User: What chemical problem does this site on Clostridium flagellar assembly protein H pose? Here are the sequences.

Target: MGRVKLSEDNREFLLDMMKKLELDKKLKQEGIEEGIERGIEKGIEKGKEEGKEEGIRQLILRQYKKGLKVEYIADINDIDIEYVKKVVSRVE

Starting minibinder: SSIAELEDRFRRADAEAAEIIARLLEMGEPSLADLRRFRRRARRAFREARRTLAEIKREHPGYDTRRQEESLATMRELVRFIERLLQ

This is the structural model for those sequences.
């Protein structure tokens, strides 16, 4: 016998693993595409003297919610990584 | 290597693991030869992901690796799953 039939439990296990891998991939891809294009522009455009910090905070939070990593957010937006960490740490 | 390059290397290993899972689900009754090939591929993907994650931690110590660590654990589960099928 040179074959192995996957049980229902086997299939459920595989599906759970796939969900874990696909969720991480989907969030990362969506975060990169959406955050880079729109979030950077809004943050820079809106961030004058008085409103700048709020615009930047919203940009950071939106990118983070979409799955972008803190280091990447700091890099693509040219923002201090410690500031990015501070902004996202308030998301509980 | 840059964080973008390391993320891409990790993503490719992750995609390989996902492809193996999809193939197993699609086949439903893989041959022993298929399982041995998937084991080899899954082990390779896991080792590459583990190596890449170590490199991220070493070269970018402030990077939040929680998602990669979860993916790596899932890849290990896949390897062990295939190994059990081959017992």
């Amino acid at each position: 016998m040179g074959r192995v039939k996957l049980s229902e439990d086997n299939r459920e296990f595989l599906l759970d693993m796939m969900k874990k891998l696909e969720l991480d991939k989907k969030l990362k891809q969506e975060g990169i595409e959406e955050g880079i294009e729109r979030g950077i522009e809004k943050g820079i455009e809106k961030g004058k003297e008085e409103g700048k910090e709020e615009g930047i905070r919203q940009l950071i939070l939106r990118q983070y919610k979409k799955g972008l990593k803190v280091e990447y957010i700091a890099d693509i937006n040219d923002i201090d990584i410690e500031y990015v960490k501070k902004v996202v740490s308030r998301v509980e | 290597s840059s964080i973008a390059e390391l993320e891409d290397r990790f993503r490719r290993a992750d995609a390989e693991a996902a492809e193996i899972i999809a193939r197993l689900l699609e086949m439903g009754e893989p041959s022993l030869a298929d399982l041995r090939r998937f084991r080899r591929r899954a082990r390779r993907a896991f080792r590459e992901a583990r190596r890449t994650l170590a490199e991220i931690k070493r070269e970018h110590p402030g990077y939040d690796t929680r998602r990669q660590e979860e993916s790596l654990a899932t890849m290990r589960e896949l390897v062990r799953f295939i190994e059990r099928l081959l017992q």

Expert: A binder must cover greasy leucines and methionines on a helix studded with charges, while meeting the exposed backbone of a neighboring loop. Every structure and outcome here is computed, not measured. Residues are the binder's unless labelled as the target's.

User: A22 in helix 1 grazes target M18; R66 in helix 3 has no steady contact. Do A22I and R66E affect binding at all?

Expert: Not really; they are predicted to be neutral, so the starting design remains the current lead. I22 rests against target M18 without evident benefit, and E66 finds no partner.

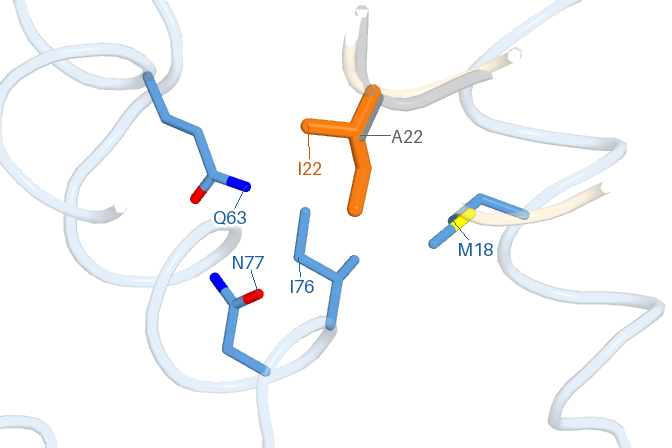
A22I near target M18, with old side chains gray, new ones orange and target residues blue. These views use one predicted model apiece and draw its polar contacts as dashes; a bond that most other predictions lack is treated as absent in the text.

User: L24 in helix 1 touches target L14; F81 in helix 3 covers target N10, F13 and L14. Do L24F and F81T improve on the current lead?

Expert: No, predicted binding declines sharply, and no reliable pose emerges. Crowding at 24 or lost hydrophobic cover at 81 could be responsible.

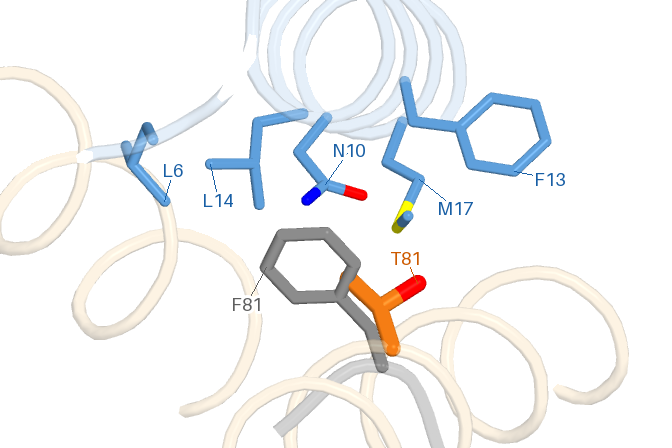
F81T with target N10, F13 and L14.

User: L32 in helix 2 pairs backbones with target G2; Q68 in helix 3 has no stable partner. What do L32I and Q68N do?

Expert: They strengthen predicted binding and are carried forward. I32 keeps the backbone bond, N68 brushes target K28, and R67 reaches target L27 as the pose shifts. The new fit may explain the gain.

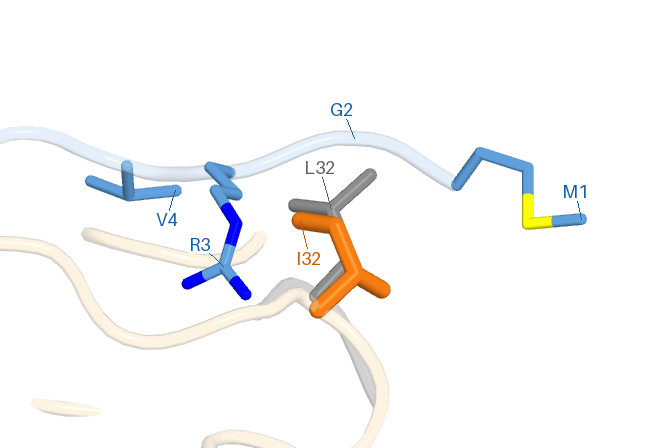
L32I beside target G2.

User: F81 now also touches target M17, and A22 still grazes target M18. Do A22F and F81Y leave binding unchanged?

Expert: No, predicted binding drops steeply, with no dependable pose. The ring at 22 may be too bulky, or tyrosine's hydroxyl may be costly to bury.

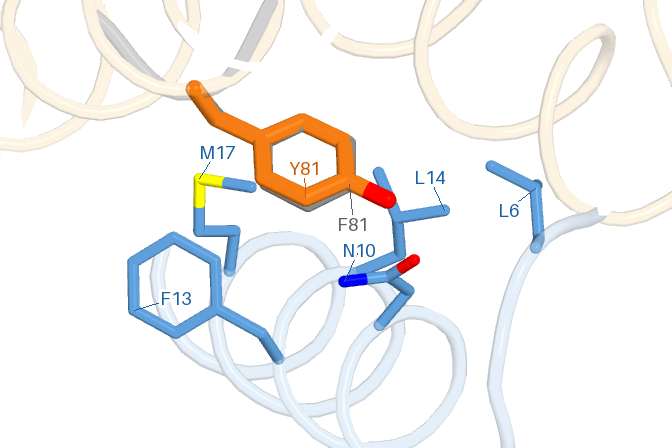
F81Y laid onto the earlier pose, near target F13, L14 and M17.

User: Loop residue S31 skims target G2 and R3, E77 in helix 3 salt-bridges target K20, and F81 covers its hydrophobic patch. Do S31P, E77H and F81V have any effect?

Expert: Yes, they weaken predicted binding. P31 meets target R3, H77 trades the bridge for target M17, and V81 loses target N10 and L14. Valine is plausibly too small, though its effect isn't isolated.

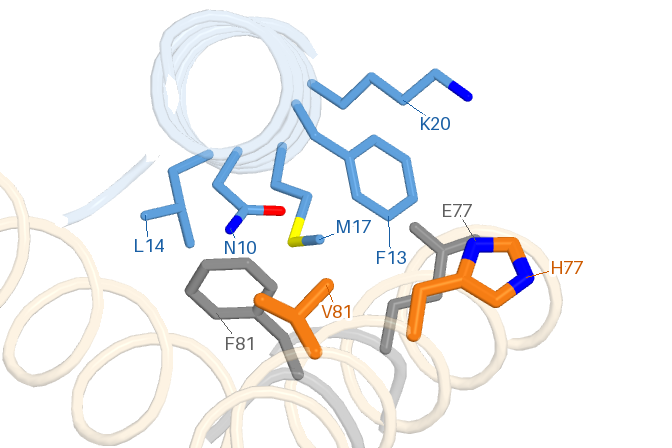
F81V and E77H with target F13, M17 and K20.

User: D14 in helix 1 faces the like-charged target D24; T74 in helix 3 touches target M17 and L21. Do D14R and T74Q beat the current lead?

Expert: No, predicted binding is on a par. R14 lies against target L21 and K25, and Q74 against target K20 and L21. New contacts with target K28 may offset the loss of E77's bridge and F81's contact with target M17.

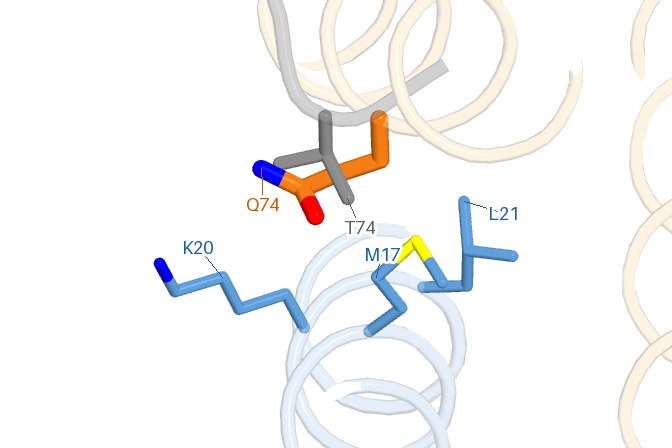
T74Q among target M17, K20 and L21.

User: Loop residue P30 pairs backbones with target V4 and touches target L6; R84 in helix 3 grazes target F13. What do P30V and R84K do?

Expert: Nothing notable; predicted binding holds steady. Both side-chain contacts fade, but V30 keeps the backbone bond, which probably matters more.

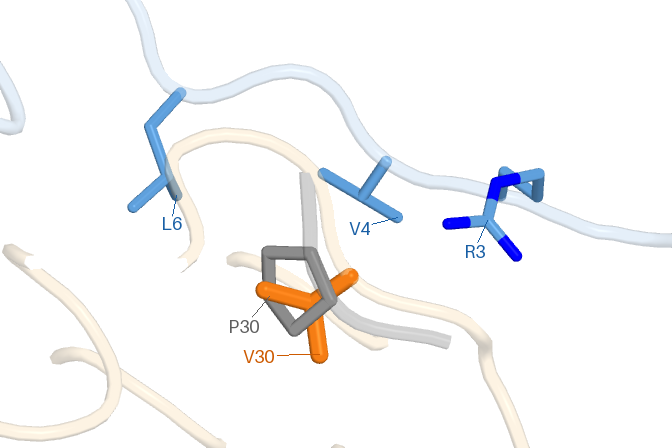
P30V beside target V4 and L6.

User: A18 in helix 1 barely reaches target M18 and L21; L85 in helix 3 rests on target L6. Is binding unchanged by A18D and L85A?

Expert: No, it is predicted to fall greatly. D18 bridges to target K25 but sits near target E22, while A85 only brushes target V4. Charge repulsion and uncovering target L6 are both plausible costs.

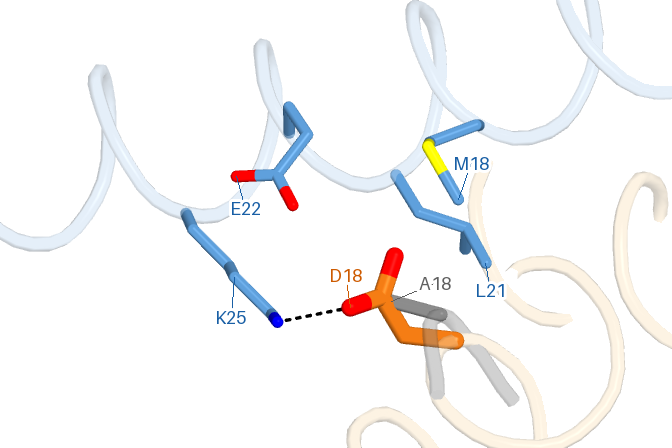
A18D near target E22 and K25.

User: P30 and L85 both touch target L6. Do P30S and L85R do anything to binding?

Expert: Yes, they greatly weaken it in the predictions. S30 retains its backbone bond, and R85 moves to target V4. Since position 30 tolerated valine, losing leucine at 85 is the likelier cause, although serine might loosen the loop.

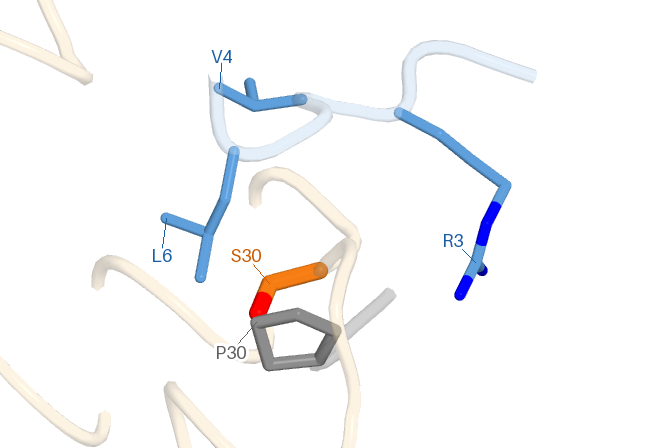
P30S with target R3, V4 and L6.

User: R67 in helix 3 lies against target L27 and K28, while S31 skims target G2 and R3. Are S31G and R67T an improvement?

Expert: No, predicted binding is comparable. G31 skims the same residues, and T67 only grazes target D24, L27 and K28. Y63 and D64 gain hydrogen bonds to target K28, perhaps compensating.

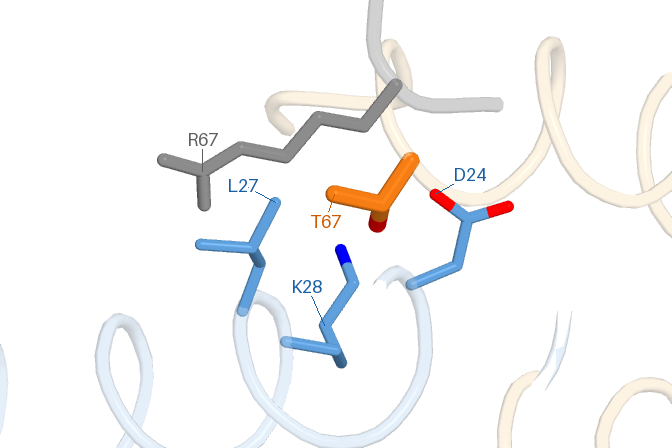
R67T near target D24, L27 and K28.

User: Loop residue E29 hydrogen-bonds to target R3 and touches target K5; F81 sits on target N10, F13, L14 and M17. What do E29K and F81Y do?

Expert: They weaken predicted binding severely, leaving no trustworthy pose. Lysine could repel target R3 and K5. Tyrosine at 81 is again suspect, but never appears alone.

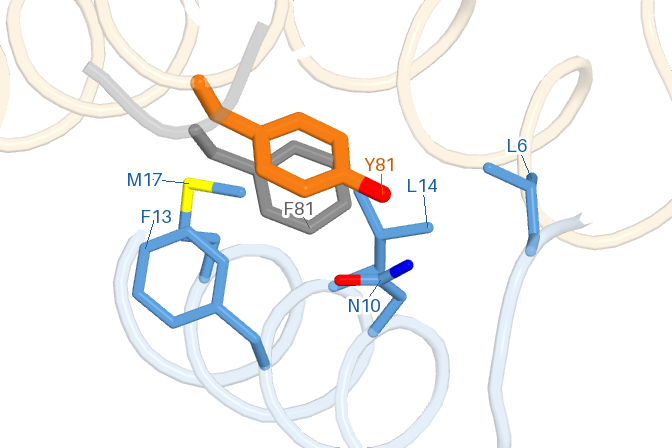
F81Y among target N10, F13, L14 and M17.

User: D14 still faces target D24, and A18 barely meets target M18 and L21. Do D14S and A18M leave binding as it is?

Expert: No, predicted binding goes up, making this candidate the current lead. S14 removes a repulsion, and the binder's M18 nestles against target M18 and L21. Contacts with target K28 also form, but neutral candidates had those too, so the hydrophobic filling is a likelier explanation.

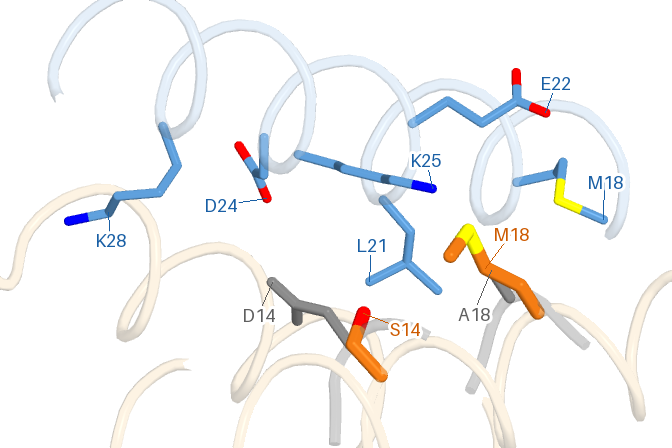
A18M and D14S with target M18, L21 and D24.

User: I21 in helix 1 covers target L14, M17 and M18. In helix 3, E70 grazes target D24 and L78 touches target M17. Do I21N, E70R and L78I matter?

Expert: Yes, they weaken predicted binding. R70 bridges to target D24 as R67 loses its own bridge there, and I78 keeps target M17. N21 bonds to target L14's backbone but gives up both methionines, probably a poor exchange on a greasy surface.

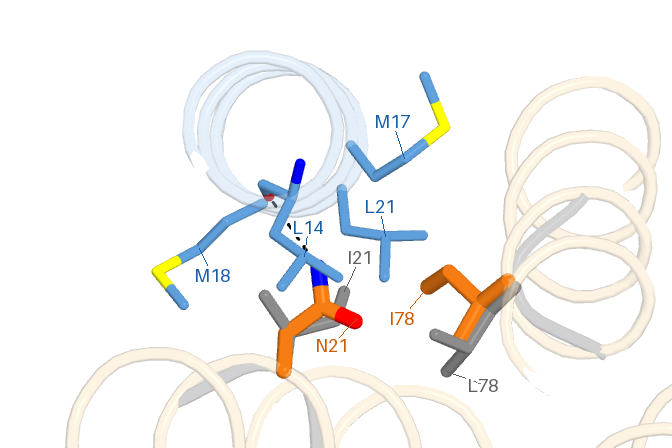
I21N and L78I with target L14, M17 and M18, the old binder laid onto the new pose.

User: R67 bridges to target D24 and touches target L27 and K28, E70 grazes target D24, and E77 bridges to target K20. Do R67L, E70H and E77K improve on the current lead?

Expert: Yes, predicted binding improves, and all three are kept. L67 lies against target D24, L27 and K28, while H70 touches target K20 and hydrogen-bonds to target D24. These may outweigh the lost bridges and K77's unfavorable placement beside target K20.

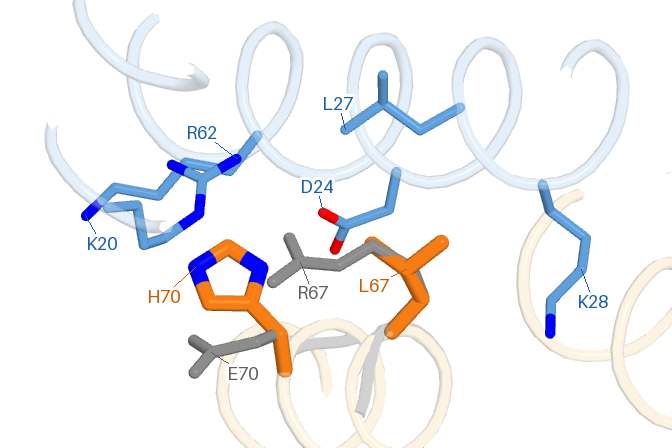
R67L and E70H with target K20, D24, L27 and K28, the old binder laid onto the new pose.

User: I21 covers target L14, M17 and M18; I32 pairs with target G2. What do I21W and I32Y do?

Expert: They weaken predicted binding. W21 adds target L21 and Y32 adds target V4, but L78 loses target M17 and L85 loses target L6. The larger rings may push helix 3 out of place.

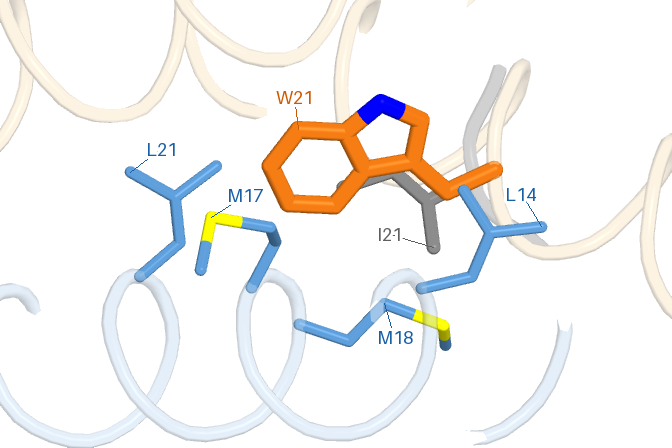
I21W among target L14, M17, M18 and L21.

User: Loop residue Y63 hydrogen-bonds to target K28, and R84 grazes target F13. Do Y63K and R84Y leave binding unchanged?

Expert: Yes, it is predicted to stay about the same, so neither is kept. K63 bridges to target E33 instead, perhaps an even trade, and Y84 makes no lasting contact.

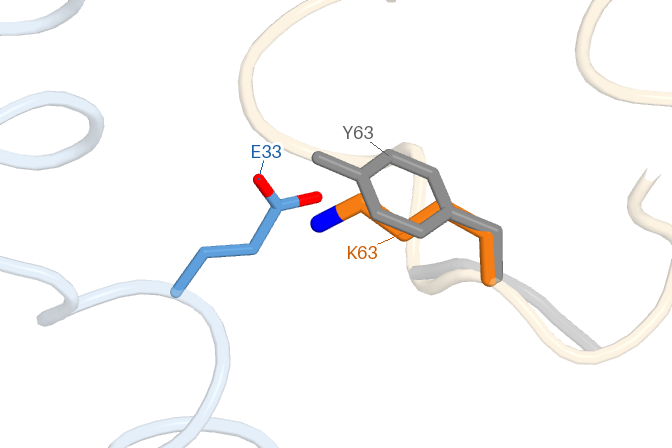
Y63K near target E33, the old binder laid onto the new pose.

User: Which design is best overall, and what does this target want?

Expert: The best carries D14S, A18M, L32I, R67L, Q68N, E70H and E77K. It has a confidently modelled interface and is predicted to bind far better than the start: SSIAELEDRFRRASAEAMEIIARLLEMGEPSIADLRRFRRRARRAFREARRTLAEIKREHPGYDTRLNEHSLATMRKLVRFIERLLQ

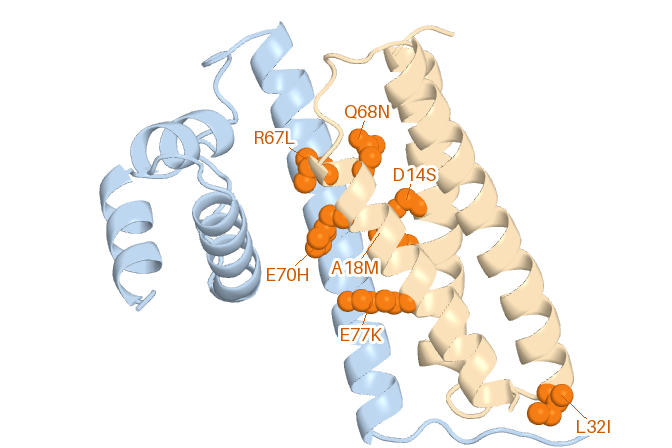
The final complex, with the target pale blue, the binder pale orange and changed side chains as orange spheres.

Because mutations came in groups, individual preferences are inferences. The predictions favor a hydrophobic core, with methionine at 18, isoleucine at 21, leucines at 24, 25, 78 and 85, and phenylalanine at 81, together covering target L6, F13, L14, M17, M18 and L21.

They also favor backbone pairing of positions 28, 30 and 32 with target L6, V4 and G2. Around target D24, L27 and K28, they favor a small neutral residue at 14, leucine at 67, and hydrogen-bonding side chains such as N68 and H70.

The changes to avoid are shrinking 81 or 85, putting polar or charged groups into the core, and crowding it with larger rings. A new salt bridge did not rescue candidates that lost hydrophobic contact.